# Fitting a minibinder to a GCN5-related N-acetyltransferase

The chemical problem at this site is to cover an oily surface that has positive charges beside it. The target, a GCN5-related N-acetyltransferase from Actinomycetes, presents a mostly helical patch in which leucines, alanines and a tryptophan lie among arginines. A binder must shield the hydrocarbon from water while leaving those charges with solvent or a partner.

The target sequence is: MTVHIDQAAPHEIEACAAIFAAAFLDDAVLRAFVRGDHHREERLTEMLVAELRSGPAYSGVIDVARTEPGGPPVGAAAWEGPDGHAPWWVRLGQAPRLLHAIGLRHARPSLRALAAFGEARPTDPHWYLADIAVAPTAQGLGVGSALLRHRLGAIDDGPRLPAYLEATTPGSRRLYTRWGFEPTGRIVVDDAEATAMTRPAAA

The starting binder, a helical protein of 70 residues, is: MSDDILEELFKHDAAAIVRLALEGTDDEEEIRRALEEILRRLGVTDPEELSELLDDAMGLYEFYRYIIFN

Predicted complex (target, then binder):
Amino acid sequence: MTVHIDQAAPHEIEACAAIFAAAFLDDAVLRAFVRGDHHREERLTEMLVAELRSGPAYSGVIDVARTEPGGPPVGAAAWEGPDGHAPWWVRLGQAPRLLHAIGLRHARPSLRALAAFGEARPTDPHWYLADIAVAPTAQGLGVGSALLRHRLGAIDDGPRLPAYLEATTPGSRRLYTRWGFEPTGRIVVDDAEATAMTRPAAA
Amino acid sequence: MSDDILEELFKHDAAAIVRLALEGTDDEEEIRRALEEILRRLGVTDPEELSELLDDAMGLYEFYRYIIFN
């Protein structure tokens, strides 16, 4: 299978969010934000649209994998750049969508989870992998590796900065280890946990 | 019924909550009084219902404040 990688167009943000939502539907860490089963995939998609517009789409990059040039995304990786977390007013503009997806009565527990991830995040300049997933109907994890190879290669060829992510499963931790990420901490969210992982800047 | 009131707060008074968060006061009682006033204007008169909705409204305020300052 030949994978073509380019960047999501602005109109493709919802498609990328849908890929992530389908892949993360049973993710225990994301259950800290979107609880219950009522329209859960739709609510996760809405939450992820808000997330993408609060960082990766604003001041980062959303890489997409396609099976042919110009075709629909079959995988995506959303990155925040080193200087590029969105300003508070941009993030505030996404807060209503985020709160509606989370549930208006669940703001406080979700805030505790958000703060835990924020506390773990490095303060020095770094690339942040916010989300990566392959469409459930796509075959093989080779798409995920291609997305990682593409962006980590660009990081190494450009401004050589570290990369950071939070791994939520043992499988994803193994994948990220193969790509040079090392565990740097543990993030506990309700009764689930994530592993903070950092990839040092290339020498 | 309480869910309808939260939706009205969310739809009509988000700007008021945002302005309150932007003012940056540390006085929790001042924040609670402002939110209580909004809830009373939305028709909440039962003390137990008001107390429960006020806790929810405080959560919304804290969420907006986190985004502004973090």

Every structure and binding outcome here is computed, and none is measured.

The binder begins by using its first and third helices. From helix 1, L6, F10, V18 and L22 meet a stretch of the target running from W88 to R105. Helix 3 adds L60, F63, Y64, Y66, I67 and I68, reaching as far as the target's A115. The binder's D3 and D56 form salt bridges with the target's R105, and its E62 pairs with the target's R108. Each candidate is built on the baseline, the best design up to that point, and compared with it.

## L6->K, E62->K and I67->E

Should L6->K, E62->K and I67->E be made, predicted recognition of the target will deteriorate sharply. The candidate has no dependable bound structure, so only the old contacts can guide us. The binder's L6 rests against the target's L104 and R105, E62 pairs with R108, and I67 lies against R91 and L92. The swaps put charges into two hydrophobic contacts and replace an attraction with a likely repulsion. Any of them could be responsible, and the baseline stands.

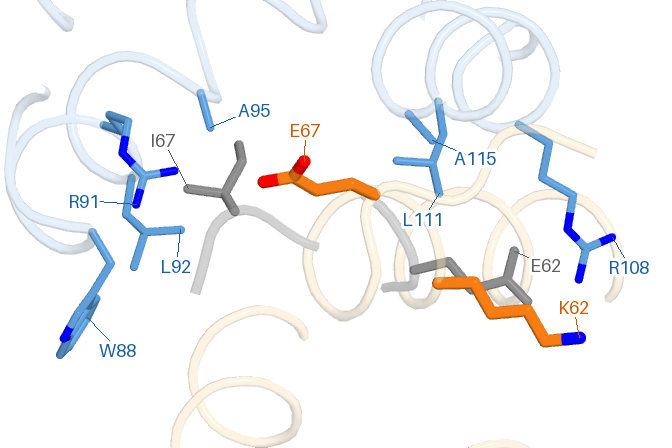
I67->E and E62->K are laid onto the earlier design's pose near the target's R91, L92 and R108, with old side chains gray, new ones orange and target residues blue. Dashes in these pictures mark polar contacts in a single prediction; the text counts only contacts that most of the models share.

## D3->Y

Introducing D3->Y is expected to lower binding greatly. In the baseline, this helix 1 aspartate forms a salt bridge with the target's R105. With tyrosine there, no reliable complex emerges. This is a single swap, so the loss belongs to position 3, and the likely reason is that a bulky, neutral ring cannot replace a carboxylate as the arginine's partner. D3 stays.

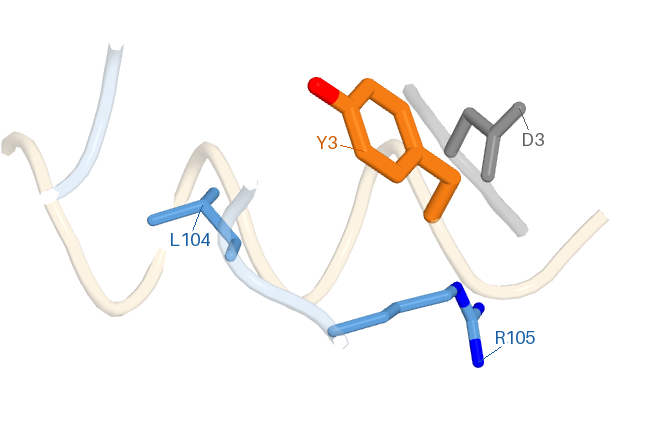
D3->Y is shown beside the target's L104 and R105.

## L60->I

The binder with L60->I should bind about as avidly as the baseline. Leucine at this helix 3 position touches the target's L99 and L104, while isoleucine, which branches closer to the backbone, keeps only L104. A hydrophobic residue of the same size apparently serves well enough. With nothing gained, the swap is not carried forward.

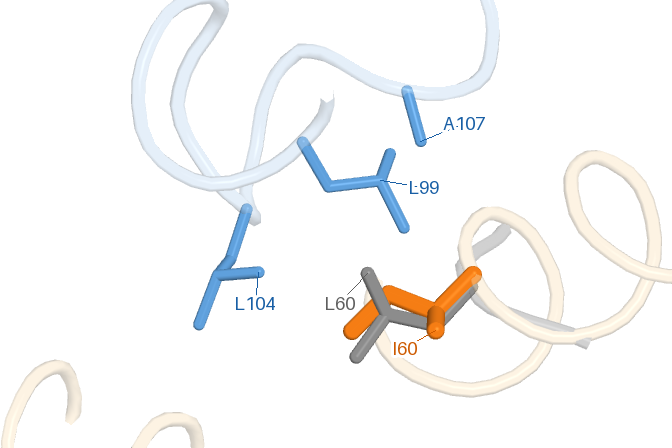
L60->I is shown with the target's L99, L104 and A107.

## E7->R and L53->R

According to the prediction, E7->R with L53->R makes the binder worse at holding the target. Both positions lie at the rim of the interface, where the binder's E7 grazes the target's H100 and L104, and its L53 grazes R105. The candidate's placement is uncertain. Adding positive charge near an arginine-bearing surface is a plausible cause, though the two swaps cannot be separated. Both are dropped.

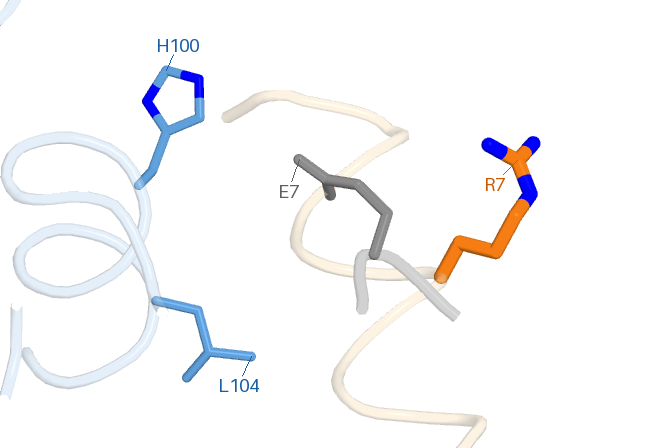
E7->R is shown near the target's H100 and L104.

## I68->L and N70->D

The pair I68->L and N70->D is worth a look, because it severely impairs predicted binding. The binder's I68 leans on the target's W88, and its terminal N70 only brushes R91. Leucine preserves hydrophobicity, and aspartate might be expected to suit a nearby arginine, yet no convincing complex forms. The old contacts do not explain so large a loss, and the baseline is kept.

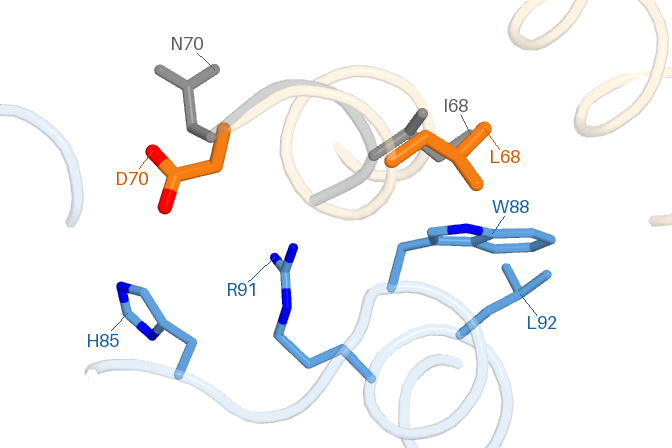
I68->L and N70->D are shown with the target's H85, W88, R91 and L92.

## E7->D, F63->Y and I67->L

The predicted effect of E7->D, F63->Y and I67->L, judged against the baseline, is a large reduction. The binder's F63 sits among the target's L98, L99, I102 and A107, where an added hydroxyl might be buried without a hydrogen-bond partner. Leucine at 67 changes the shape offered to the target's R91 and L92, and aspartate at 7 shortens a rim residue. With no trustworthy structure for the candidate, these remain suspects only. None is kept.

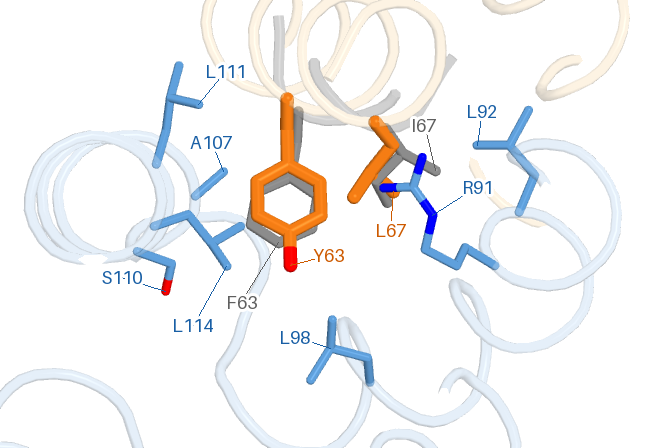
F63->Y and I67->L are shown with target residues including R91, L92, L98 and A107.

## L9->F, I68->V and F69->Y

Should L9->F, I68->V and F69->Y be made, modelled recognition of the target will improve. Binder positions 9 and 69 make no lasting contact with the target before or after. Valine at 68 keeps isoleucine's contact with the target's W88, using one carbon fewer. The contacts offer no clear reason for the gain, which may involve the binder's own packing. All three swaps enter the baseline.

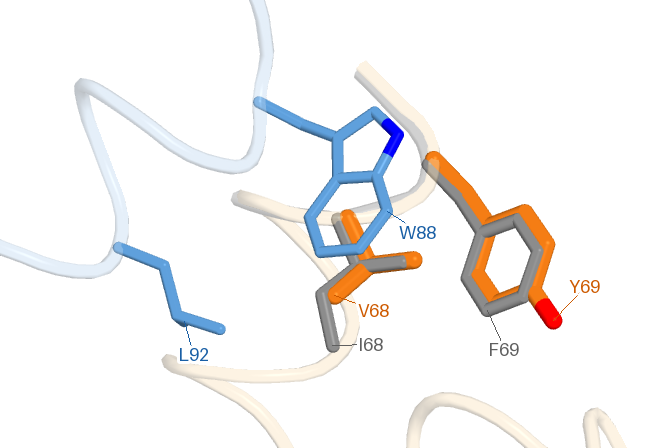
I68->V and F69->Y are shown near the target's W88 and L92.

## H12->N, V18->A, L22->Y and A34->P

Introducing H12->N, V18->A, L22->Y and A34->P is predicted to raise binding. Tyrosine at 22 takes over leucine's contact with the target's W88, offering a flat ring to the indole. Alanine at 18 now only skims the target's L92, which valine pressed against, and the binder's I67 gains contact with W88. Positions 12 and 34 have no steady contact in either design. A better fit around the tryptophan is a reasonable inference, but no single swap can take the credit. All four are carried forward.

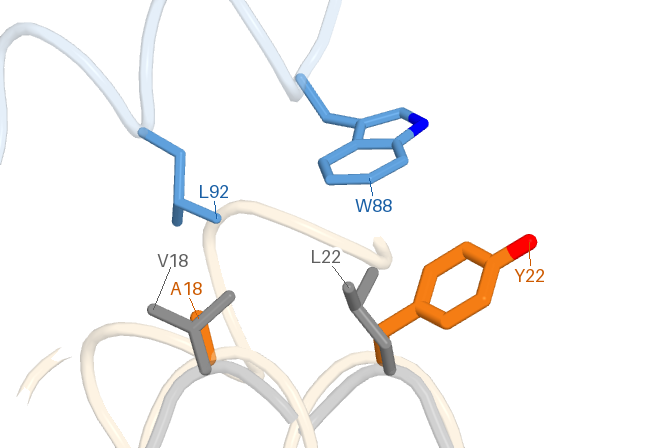
L22->Y and V18->A are shown with the target's W88 and L92.

## Y22->V, G59->W, I67->V and V68->I

The binder with Y22->V, G59->W, I67->V and V68->I should bind far less avidly than the baseline. Binder residues 22, 67 and 68 all touch the target's W88 in the baseline, and the first two become smaller. Meanwhile G59, which lies just within reach of the target's A107 and R108, becomes the largest amino acid. A gap in one place and crowding in another could each contribute, but the candidate gives no reliable structure to check. The baseline is unchanged.

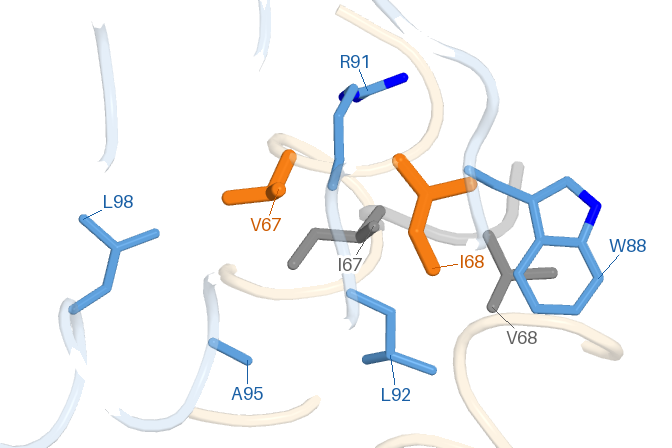
I67->V and V68->I are shown with target residues including W88, R91 and L92.

## A18->T, Y22->F, L60->F and I67->K

According to the prediction, A18->T, Y22->F, L60->F and I67->K together make the binder much worse at holding the target. No settled binding arrangement is found. Lysine at 67 brings a positive charge to a position that touches the target's R91, W88 and L92, and phenylalanine at 60 may be too bulky against the target's L99 and L104. The other swaps add a polar group near L92 and remove a hydroxyl near W88. Their separate effects are unknown, and all are discarded.

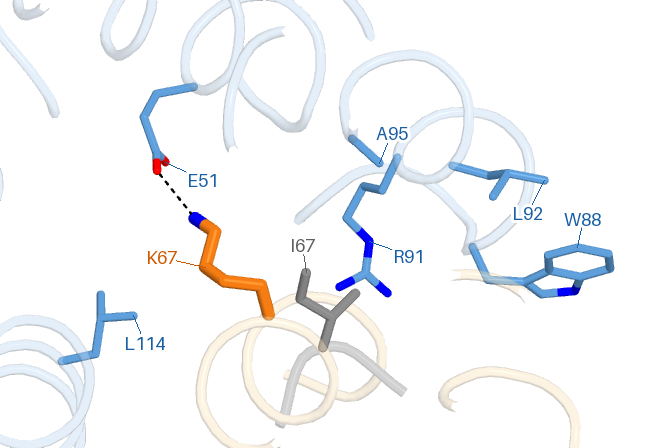
I67->K is shown with target residues including W88, R91 and L92.

## A16->L

A16->L is worth a look, because it improves computed binding. Neither alanine nor leucine at this helix 1 position makes steady contact with the target, so the contacts do not explain the gain. The larger side chain may help hold the binder's helices in place, though that is conjecture. L16 joins the baseline.

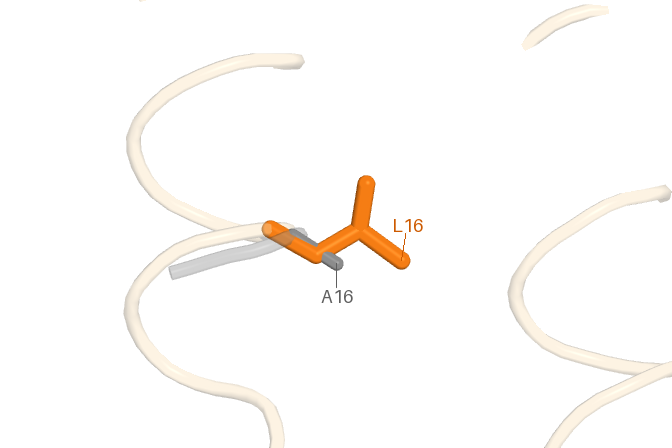
A16->L is shown with no target residue close enough to be drawn.

## E8->K

The predicted effect of E8->K, judged against the baseline, is roughly neutral. This helix 1 position has no persistent contact with the target as either glutamate or lysine. Reversing a charge seems to cost little when the residue stays clear of the interface. The baseline retains E8.

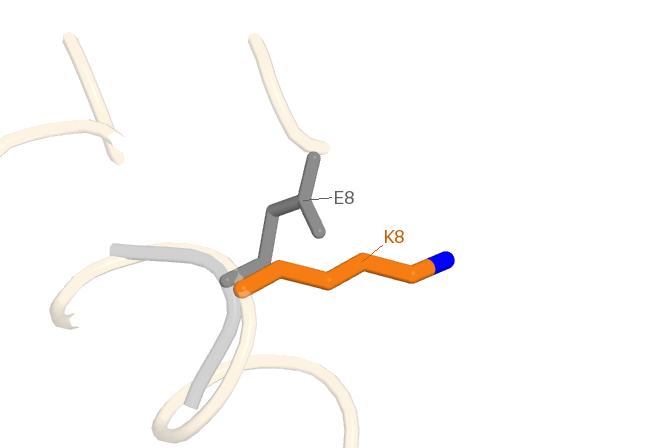
E8->K is shown with no target residue near enough to appear.

## F10->Y and I38->E

Should F10->Y and I38->E be made, recognition of the target is expected to improve. Tyrosine at 10 preserves phenylalanine's contacts with the target's P96, L99, H100 and L104, so this patch appears to accommodate a hydroxyl. Position 38, in helix 2, has no steady target contact either way, although glutamate makes the binder more negative. Elsewhere, the binder's S2 gains a hydrogen bond to the target's R105. Either swap could underlie the gain, and both are carried forward.

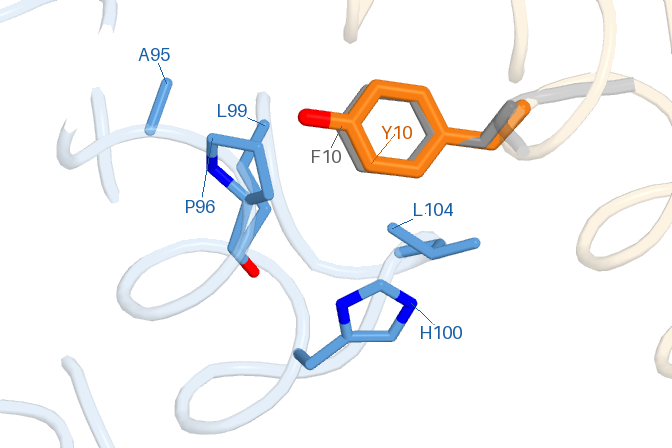
F10->Y is shown with the target's A95, P96, L99, H100 and L104.

## Y64->F

Introducing Y64->F will, by prediction, lower binding greatly. The ring on helix 3 still meets the target's L92, A95 and L99, and the losses appear elsewhere. The binder's E7 loses a hydrogen bond that it makes to the target's H100 in the baseline, Y10 loses contact with H100, and V68 loses contact with the target's L92. Since only a hydroxyl is removed, that group may help position the surrounding interface. Y64 is retained.

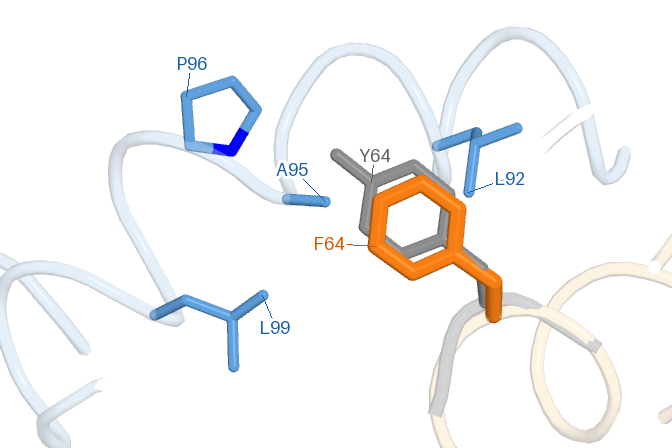
Y64->F is shown with the target's L92, A95, P96 and L99.

## S2->V and V68->I

The binder with S2->V and V68->I should bind about as avidly as the baseline. Serine at 2 hydrogen-bonds to the target's R105, whereas valine makes only glancing contact. Isoleucine at 68 touches the target's W88 and L92, just as valine does. The serine's bonds therefore look dispensable, unless the two swaps offset each other. Neither is adopted.

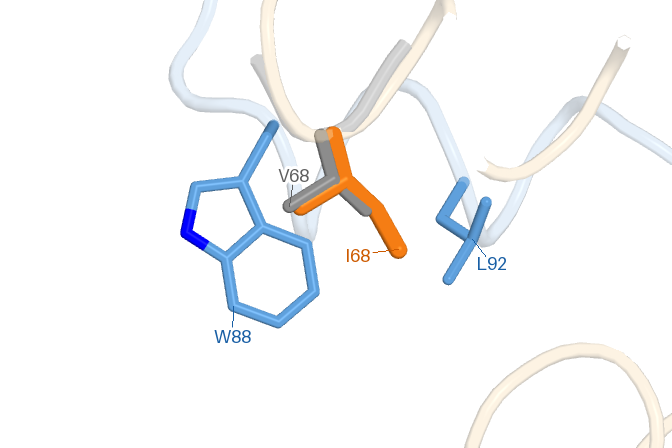
V68->I is shown beside the target's W88 and L92.

## D55->E, G59->A and L60->W

According to the prediction, D55->E, G59->A and L60->W make the binder far worse at holding the target. In the baseline, D55 has a backbone hydrogen bond with the target's R108, G59 lies near A107 and R108, and L60 fits against L99 and L104. All three side chains grow, and no dependable complex results. Crowding is plausible, especially as position 60 tolerates isoleucine while both candidates with a ring there fare badly. Other swaps accompany each ring, however. The baseline stands.

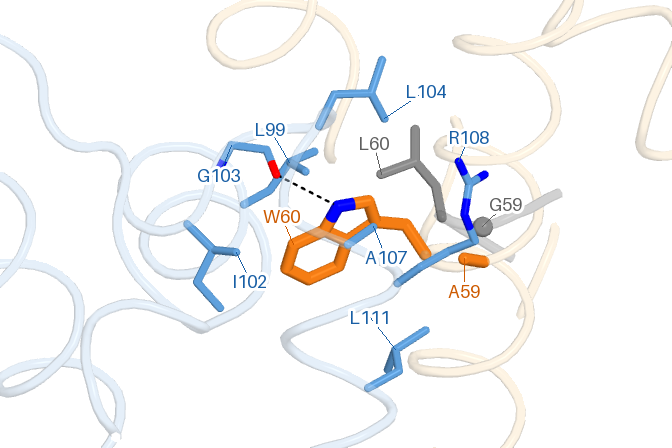
L60->W and G59->A are shown with target residues including L99, L104, A107 and R108.

## The final design

The best design is the baseline reached with F10->Y and I38->E. It also carries L9->F, H12->N, A16->L, V18->A, L22->Y, A34->P, I68->V and F69->Y. Its modelled interface is well defined, and it is predicted to bind far better than the starting binder.

Its sequence is: MSDDILEEFYKNDAALIARLAYEGTDDEEEIRRPLEEELRRLGVTDPEELSELLDDAMGLYEFYRYIVYN

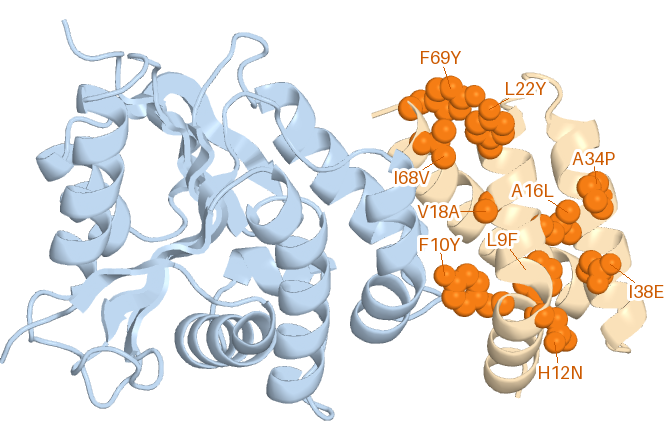
The whole final complex is shown with the target pale blue, the binder pale orange and side chains that differ from the start as orange spheres.

## What this target wants from a binder

The predictions favor a broad hydrophobic face, supplied mainly by helix 3. Position 60 suits leucine or isoleucine against the target's L104. The binder's F63 covers the region around the target's L98, I102 and L111, and Y66 reaches L111, L114 and A115. Position 64 calls for tyrosine, including its hydroxyl. Near the target's W88, R91 and L92, the favored arrangement is tyrosine at binder position 22, isoleucine at 67 and valine or isoleucine at 68. I67 also makes a backbone hydrogen bond to R91, and every candidate replacing it is predicted to lose badly, though always alongside other swaps. From helix 1, L6 and an aromatic ring at 10 complete the cover around the target's L104.

At the rim, the predictions favor acidic partners: the binder's D3 and D56 for the target's R105, E62 for R108, and E7 for H100. The clearest changes to avoid are D3->Y and Y64->F, each costly on its own. Combined swaps also argue, less directly, against positive charge near the target's arginines, charges within the hydrophobic face, and added bulk at binder positions 59 and 60. Positions away from the interface can still matter, as the predicted gain with leucine at binder position 16 shows.